Single-residue variants of a minibinder against bacterial protein-glutamate methylesterase

Target, protein-glutamate methylesterase: MKKNPLKTLPKKSGFINTKPIYKALVIGVSAGGLKALTALIPALPKDFPLAIIIVQHRKHETDDYLVPYLNDLSEMSVTAATIGAPLVAGFVYIAPSGYHLLVERDCTFSLSIDTRVNYSIPSIDVLFDSAAICYQEQLIGLILTGANHDGSLGLKNINLYRGLSLVQQPATAEYAAMPLAAIEASQIDHIIPLNDIANFLTTLVMSR

Starting binder, 71 residues: MSPEREITVEDDGRTFTAYYRRDEDGFVRVRAFRRLPGEPEPELLFDIRTFIADAEALARSIIWALRVLYA

Predicted starting complex, target first:
Amino acid sequence: MKKNPLKTLPKKSGFINTKPIYKALVIGVSAGGLKALTALIPALPKDFPLAIIIVQHRKHETDDYLVPYLNDLSEMSVTAATIGAPLVAGFVYIAPSGYHLLVERDCTFSLSIDTRVNYSIPSIDVLFDSAAICYQEQLIGLILTGANHDGSLGLKNINLYRGLSLVQQPATAEYAAMPLAAIEASQIDHIIPLNDIANFLTTLVMSR
Amino acid sequence: MSPEREITVEDDGRTFTAYYRRDEDGFVRVRAFRRLPGEPEPELLFDIRTFIADAEALARSIIWALRVLYA
């Protein structure tokens, strides 16, 4: 029996010998993010095989606490995203405040001083849309707790490029509005309680 | 279940206290409180459960982050 052409492929089926090799995880988070990221990032092993990129909506006062906080707690290396740097597995990159963070076609970072997207800069949709083009089926997108709808369309686009879409289970979110908006906007592959996300990701991406 | 442990830090007239323990399934729970000057009861600011090797480091890092956020 012949395989179907790519443009007519069904949505993801079971994982029997057809699981893509994932390369990147993009995370969108807003209100309640300190708790959600503390539950997730430190629980990942040092040999986690993905580059992780985070947009955390935050106020402008100072944004320099999150990087050292997560880096000190984590086995993975946590750092600010910088222009032109390639994405490296085992690193967590945090978008700086005041700029949109994009993944370029060559899978390096760029920053944009542009208008707010979904009342936000950085915007989750901007990161997710650009990463979906670069990584396609090798991308995992994750929406966590938050009080607005930024990231919903970006997560839909990740799915349209055949990436995997994950949302924090709204009942476990400090602010359910962002998870709920993502679920409303598209068909989500997995809805996962906060404390199960790290184990789900590790099991999914680390063959054993 | 491990016995619950406590860390207390005073900062600018405020008191931050974290209680932490490791559950039987290996998760660490941290509950972190702030007491403001003149208030009779502390306020629960943070209640987290996560899988991490160093429970004390988690509790200390949470207190540090809360001191920054509530500066």

The site lies on helices of the target. Along one side, binder strand 4 runs past target Leu34, Lys35, Thr38 and Ala39, packing through Phe46, Ile48 and Thr50 and hydrogen bonding through Thr50 and the backbone of Asp47. Along the other, binder helix 1 sets Leu58, Ser61, Trp64, Ala65, Val68 and Leu69 against a largely hydrophobic surface formed by target Tyr65, Tyr69 and Leu73.

All structures and effects described here come from computation, and none was measured experimentally. Each variant makes one swap in the running best, initially the starting binder, and is compared with it.

The A57W swap, in binder helix 1, lowers predicted affinity. The original alanine only grazes target Leu73, and with tryptophan the binder cannot be placed reliably, so there are no new contacts to interpret. A broad, rigid indole ring may be hard to accommodate at this edge of the interface. The swap is not kept.

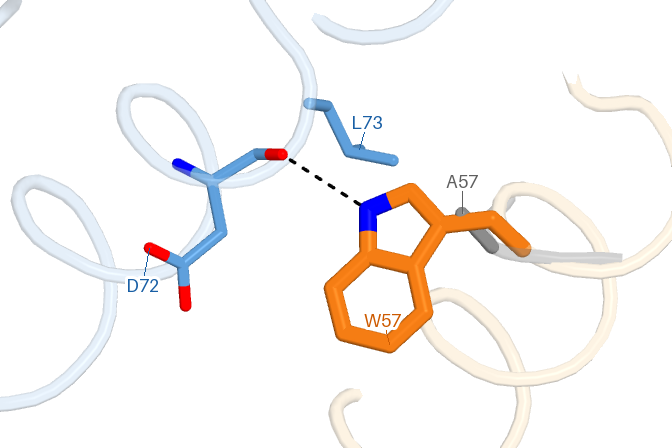
The A57W swap beside target Asp72 and Leu73, with the old side chain in gray, the new one in orange and target residues in blue. Throughout, dashed lines are the polar contacts of just the one model drawn; some don't hold up in repeat predictions, and the text doesn't count them.

With V68P, further along the same helix, predicted affinity is also lower. Binder Val68 rests against target Tyr65, whereas the proline variant yields no dependable model of the complex. Proline lacks the amide hydrogen that a helical hydrogen bond requires, so it plausibly distorts the stretch of helix facing that tyrosine. Valine stays.

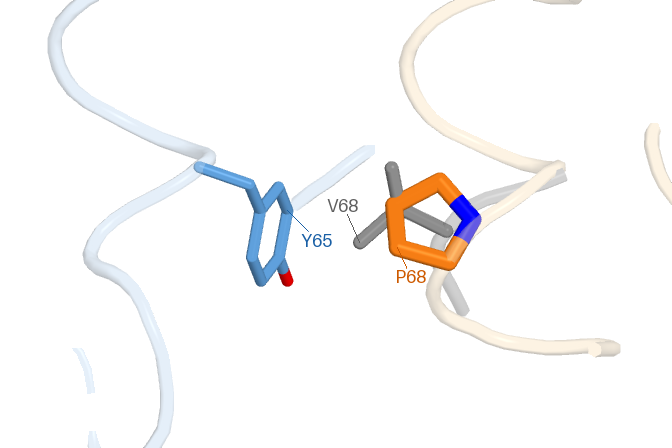
The V68P swap, shown with target Tyr65.

L58Y gives lower predicted affinity than the running best. Binder Leu58, in helix 1, makes a hydrophobic contact with target Leu73, and once it becomes tyrosine the binding geometry is uncertain. One reading is that a space suited to leucine cannot readily take a longer, flat side chain with a polar tip.

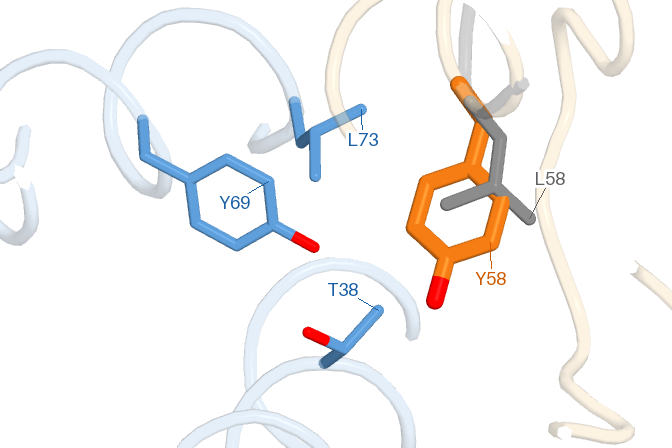
The L58Y variant laid onto the earlier design's pose, with target Thr38, Tyr69 and Leu73.

For F46Y, in binder strand 4, predicted affinity is lower. Phe46 lies against target Leu34 and Lys35, but no trustworthy arrangement emerges for the variant. Tyrosine differs only by a hydroxyl, which suggests that this group is either crowded or shielded from water without gaining a hydrogen-bond partner. The starting binder remains the running best.

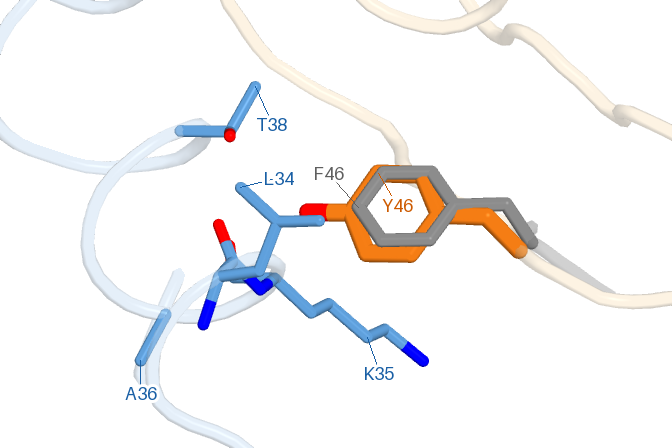
The F46Y variant superimposed on the earlier design's pose, with target Leu34, Lys35, Ala36 and Thr38.

The A57K swap makes predicted affinity much higher. Where alanine merely brushed target Leu73, binder Lys57 reaches target Asp72, packing against it, hydrogen bonding to its backbone and forming a salt bridge with its carboxylate. Lysine is long, flexible and positively charged, which probably suits this acidic edge of the site in a way that tryptophan does not. A57K is carried forward.

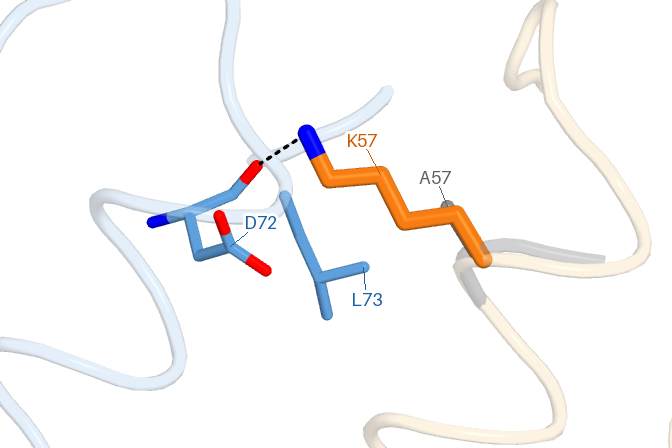
The A57K swap, shown with target Asp72 and Leu73.

Predicted affinity is lower with R49V, in binder strand 4. Arginine and valine both make only marginal contact with target Ala39 and Asn195, so the contacts do not explain the loss. Arg49 is retained.

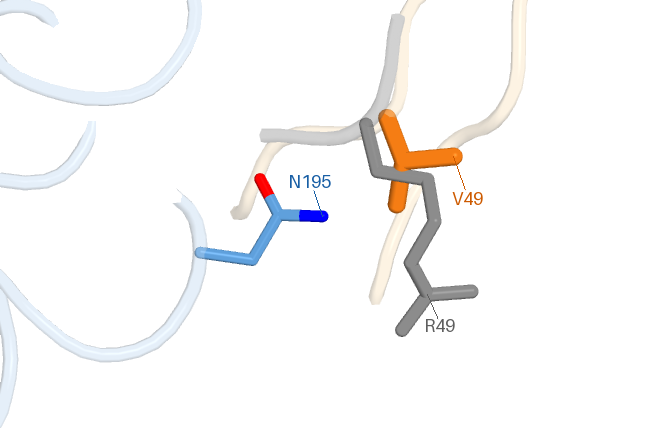
The R49V swap near target Asn195.

L58F leads to much lower predicted affinity. In place of the defined contact between binder Leu58 and target Leu73, there is no reliably modelled complex. Phenylalanine has no hydroxyl, so polarity alone cannot account for both aromatic swaps at this position. The size or flat shape of the ring is the likelier difficulty, and leucine stays.

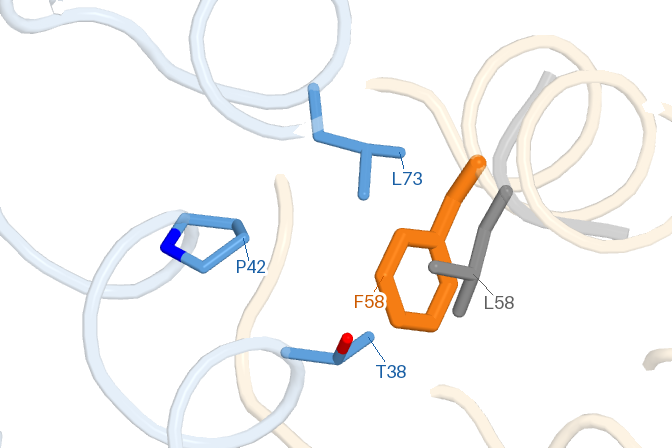
The L58F swap with target Thr38, Pro42 and Leu73.

With F27L, in binder strand 3, predicted affinity is higher. Phe27 has only a glancing contact with target Asn195, and Leu27 has no consistent contact with the target at all. Elsewhere, the backbone of binder Arg49 gains a hydrogen bond to target Asn195, and binder Trp64 gains packing against target Pro68. Binder Thr50 meanwhile loses its hydrogen bond to the backbone of target Thr38, and binder Ile52 loses its packing against target Leu73. The benefit appears indirect, perhaps because a smaller side chain lets the neighbouring strand settle differently. F27L joins A57K in the running best.

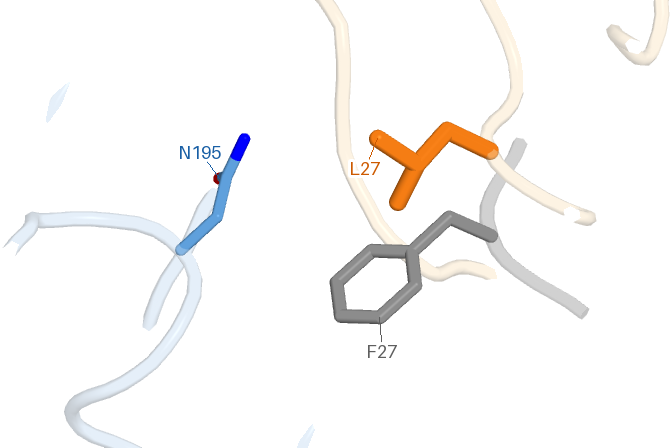
The F27L swap, shown with target Asn195.

D47E, in binder strand 4, yields higher predicted affinity. Aspartate and glutamate make the same backbone hydrogen bond to target Lys35, leaving the gain unexplained by contacts. Glutamate keeps the negative charge and generally fits a β-strand better than aspartate, so it may steady this part of the binder. The running best now carries F27L, D47E and A57K.

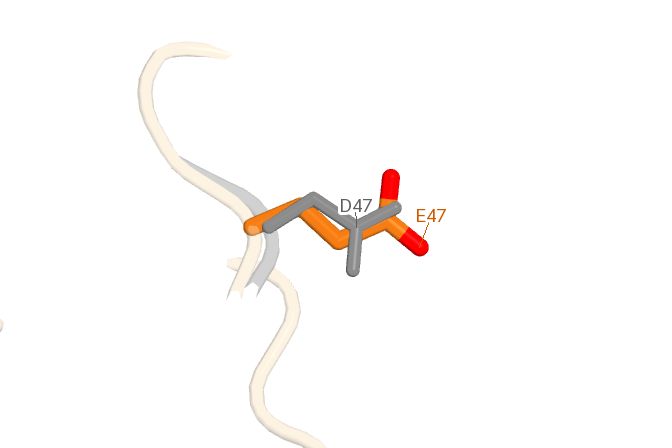
The D47E swap, with no target residue close enough to be drawn.

For I48L, the next position along the strand, predicted affinity is much lower. Leucine lies against target Lys35 and Thr38 just as isoleucine does. The variant even adds packing between binder Ala65 and target Leu34 and restores the salt bridge from binder Lys57 to target Asp72, which the running best no longer shows. These contacts do not account for the drop. The β-branched shape of isoleucine may support the strand and fit the surface better than its isomer does, and Ile48 is kept.

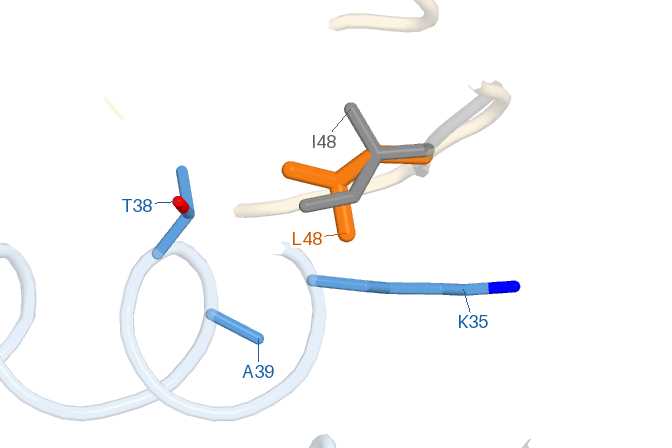
The I48L swap with target Lys35, Thr38 and Ala39.

The L58V swap leaves predicted affinity much lower. Valine, shorter by a carbon, scarcely reaches target Leu73, against which leucine packs. Other contacts shift as well: binder Ile48, Phe51 and Ile52 gain packing against target Ala39, Ala43 and Leu73, respectively. Binder Arg49 loses its backbone hydrogen bond to target Asn195, and binder Thr50 and Trp64 no longer pack against target Ala39 and Pro68. The interface seems to rearrange around the shorter side chain without making up for it.

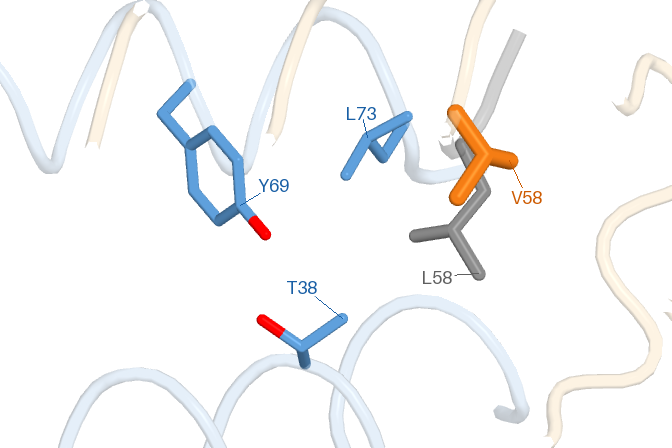
The L58V swap with target Thr38, Tyr69 and Leu73.

Predicted affinity is essentially unchanged by S61M, in binder helix 1. Serine sits against target Tyr69 and Leu73, and methionine keeps both contacts while extending to target Asp72. There appears to be room for a longer side chain, though the extra packing may be offset by the cost of ordering it. The running best keeps Ser61.

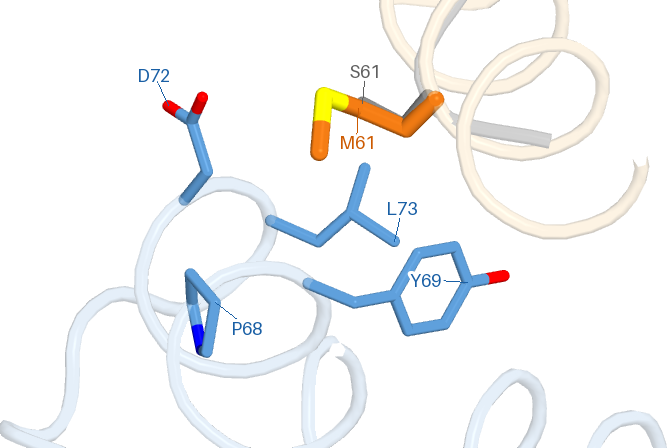
The S61M swap with target Pro68, Tyr69, Asp72 and Leu73.

With L58A, predicted affinity is much lower. The alanine methyl retains only a trace of leucine's contact with target Leu73. Binder Ile48 and Phe51 gain packing against target Ala39 and Ala43, respectively, and binder Thr50 gains a hydrogen bond to the backbone of target Ala39, but these evidently do not compensate. Since both smaller and aromatic replacements fare worse, binder position 58 seems to need a close match in size and shape.

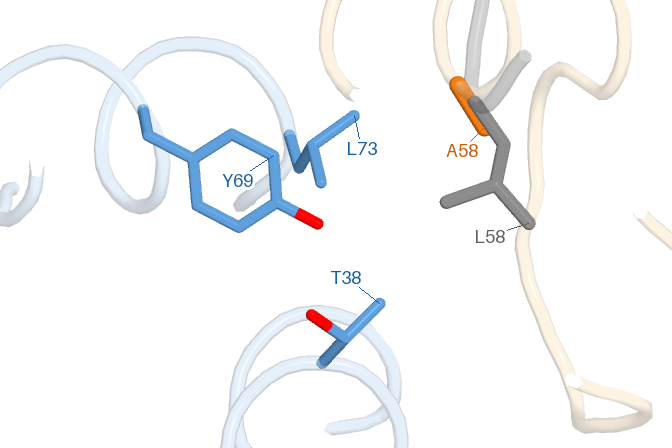
The L58A swap, shown with target Thr38, Tyr69 and Leu73.

I48A also results in much lower predicted affinity. Alanine still meets target Thr38 but gives up isoleucine's packing against target Lys35. The flanking backbone hydrogen bonds disappear too, from binder Glu47 to target Lys35 and from binder Arg49 to target Asn195. In exchange, binder Thr50 bonds to the backbone of target Thr38 and Ala39, and binder Phe51 meets target Ala43. Taken with I48L, this suggests that both the bulk and the branching of isoleucine help to seat the strand.

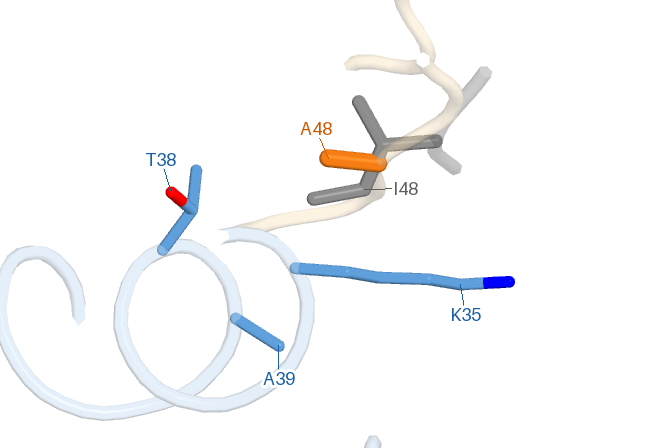
The I48A swap, shown with target Lys35, Thr38 and Ala39.

For F51P, in the binder loop after strand 4, predicted affinity is much lower. Neither residue does more than skim target Asn195, and binder Lys57 gains packing against target Leu73, so the contacts offer no clear cause. Proline may force an unfavourable loop conformation, or the phenyl ring may support the binder's own fold. The swap is not kept.

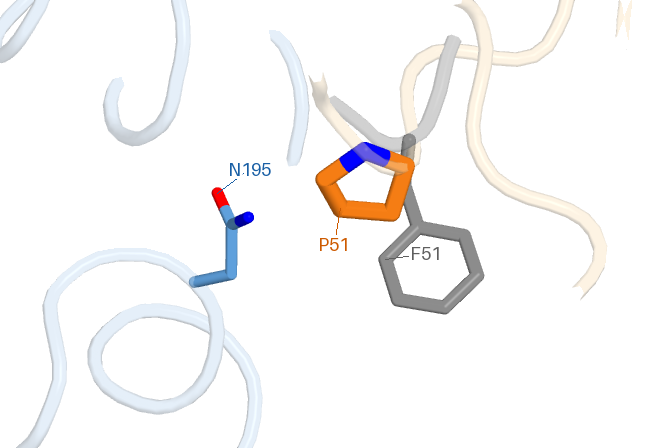
The F51P swap near target Asn195.

The best design overall combines F27L, D47E and A57K. Its predicted affinity is much higher than that of the starting binder, and its interface is modelled with confidence.

Final binder: MSPEREITVEDDGRTFTAYYRRDEDGLVRVRAFRRLPGEPEPELLFEIRTFIADAEKLARSIIWALRVLYA

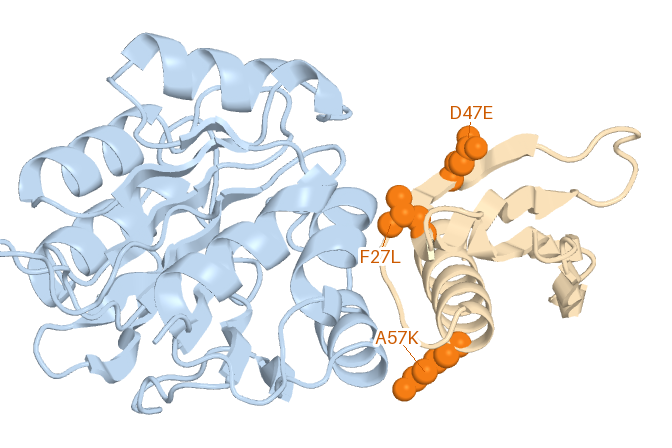
The whole final complex, with the target in pale blue, the binder in pale orange and the side chains that differ from the start as orange spheres.

Against this target, the predictions favor a binder that packs hydrophobic side chains from a strand and a helix and adds polar contacts at the edges. On the strand, they favor phenylalanine at position 46 against target Leu34 and Lys35, and isoleucine at 48 against target Lys35 and Thr38. Glutamate at 47 and arginine at 49 are preferred, although their hydrogen bonds to target Lys35 and Asn195 come from the backbone. On the helix, they favor leucine at 58 against target Leu73 and a flexible, positive lysine at 57, which in the final model packs against target Asp72 and bonds to its backbone. Binder Trp64, Ala65, Val68 and Leu69 cover the patch formed by target Tyr65, Pro68 and Tyr69, though only Val68 is varied here. Binder position 61 accepts serine or methionine, and position 27 does better with leucine than with phenylalanine.

In the binder, the predictions disfavor aromatic or smaller side chains at 58, leucine or alanine at 48, tyrosine at 46, valine at 49, tryptophan at 57, and proline at 51 or 68. At positions 48 and 58 especially, they favor a particular side-chain shape over hydrophobicity alone.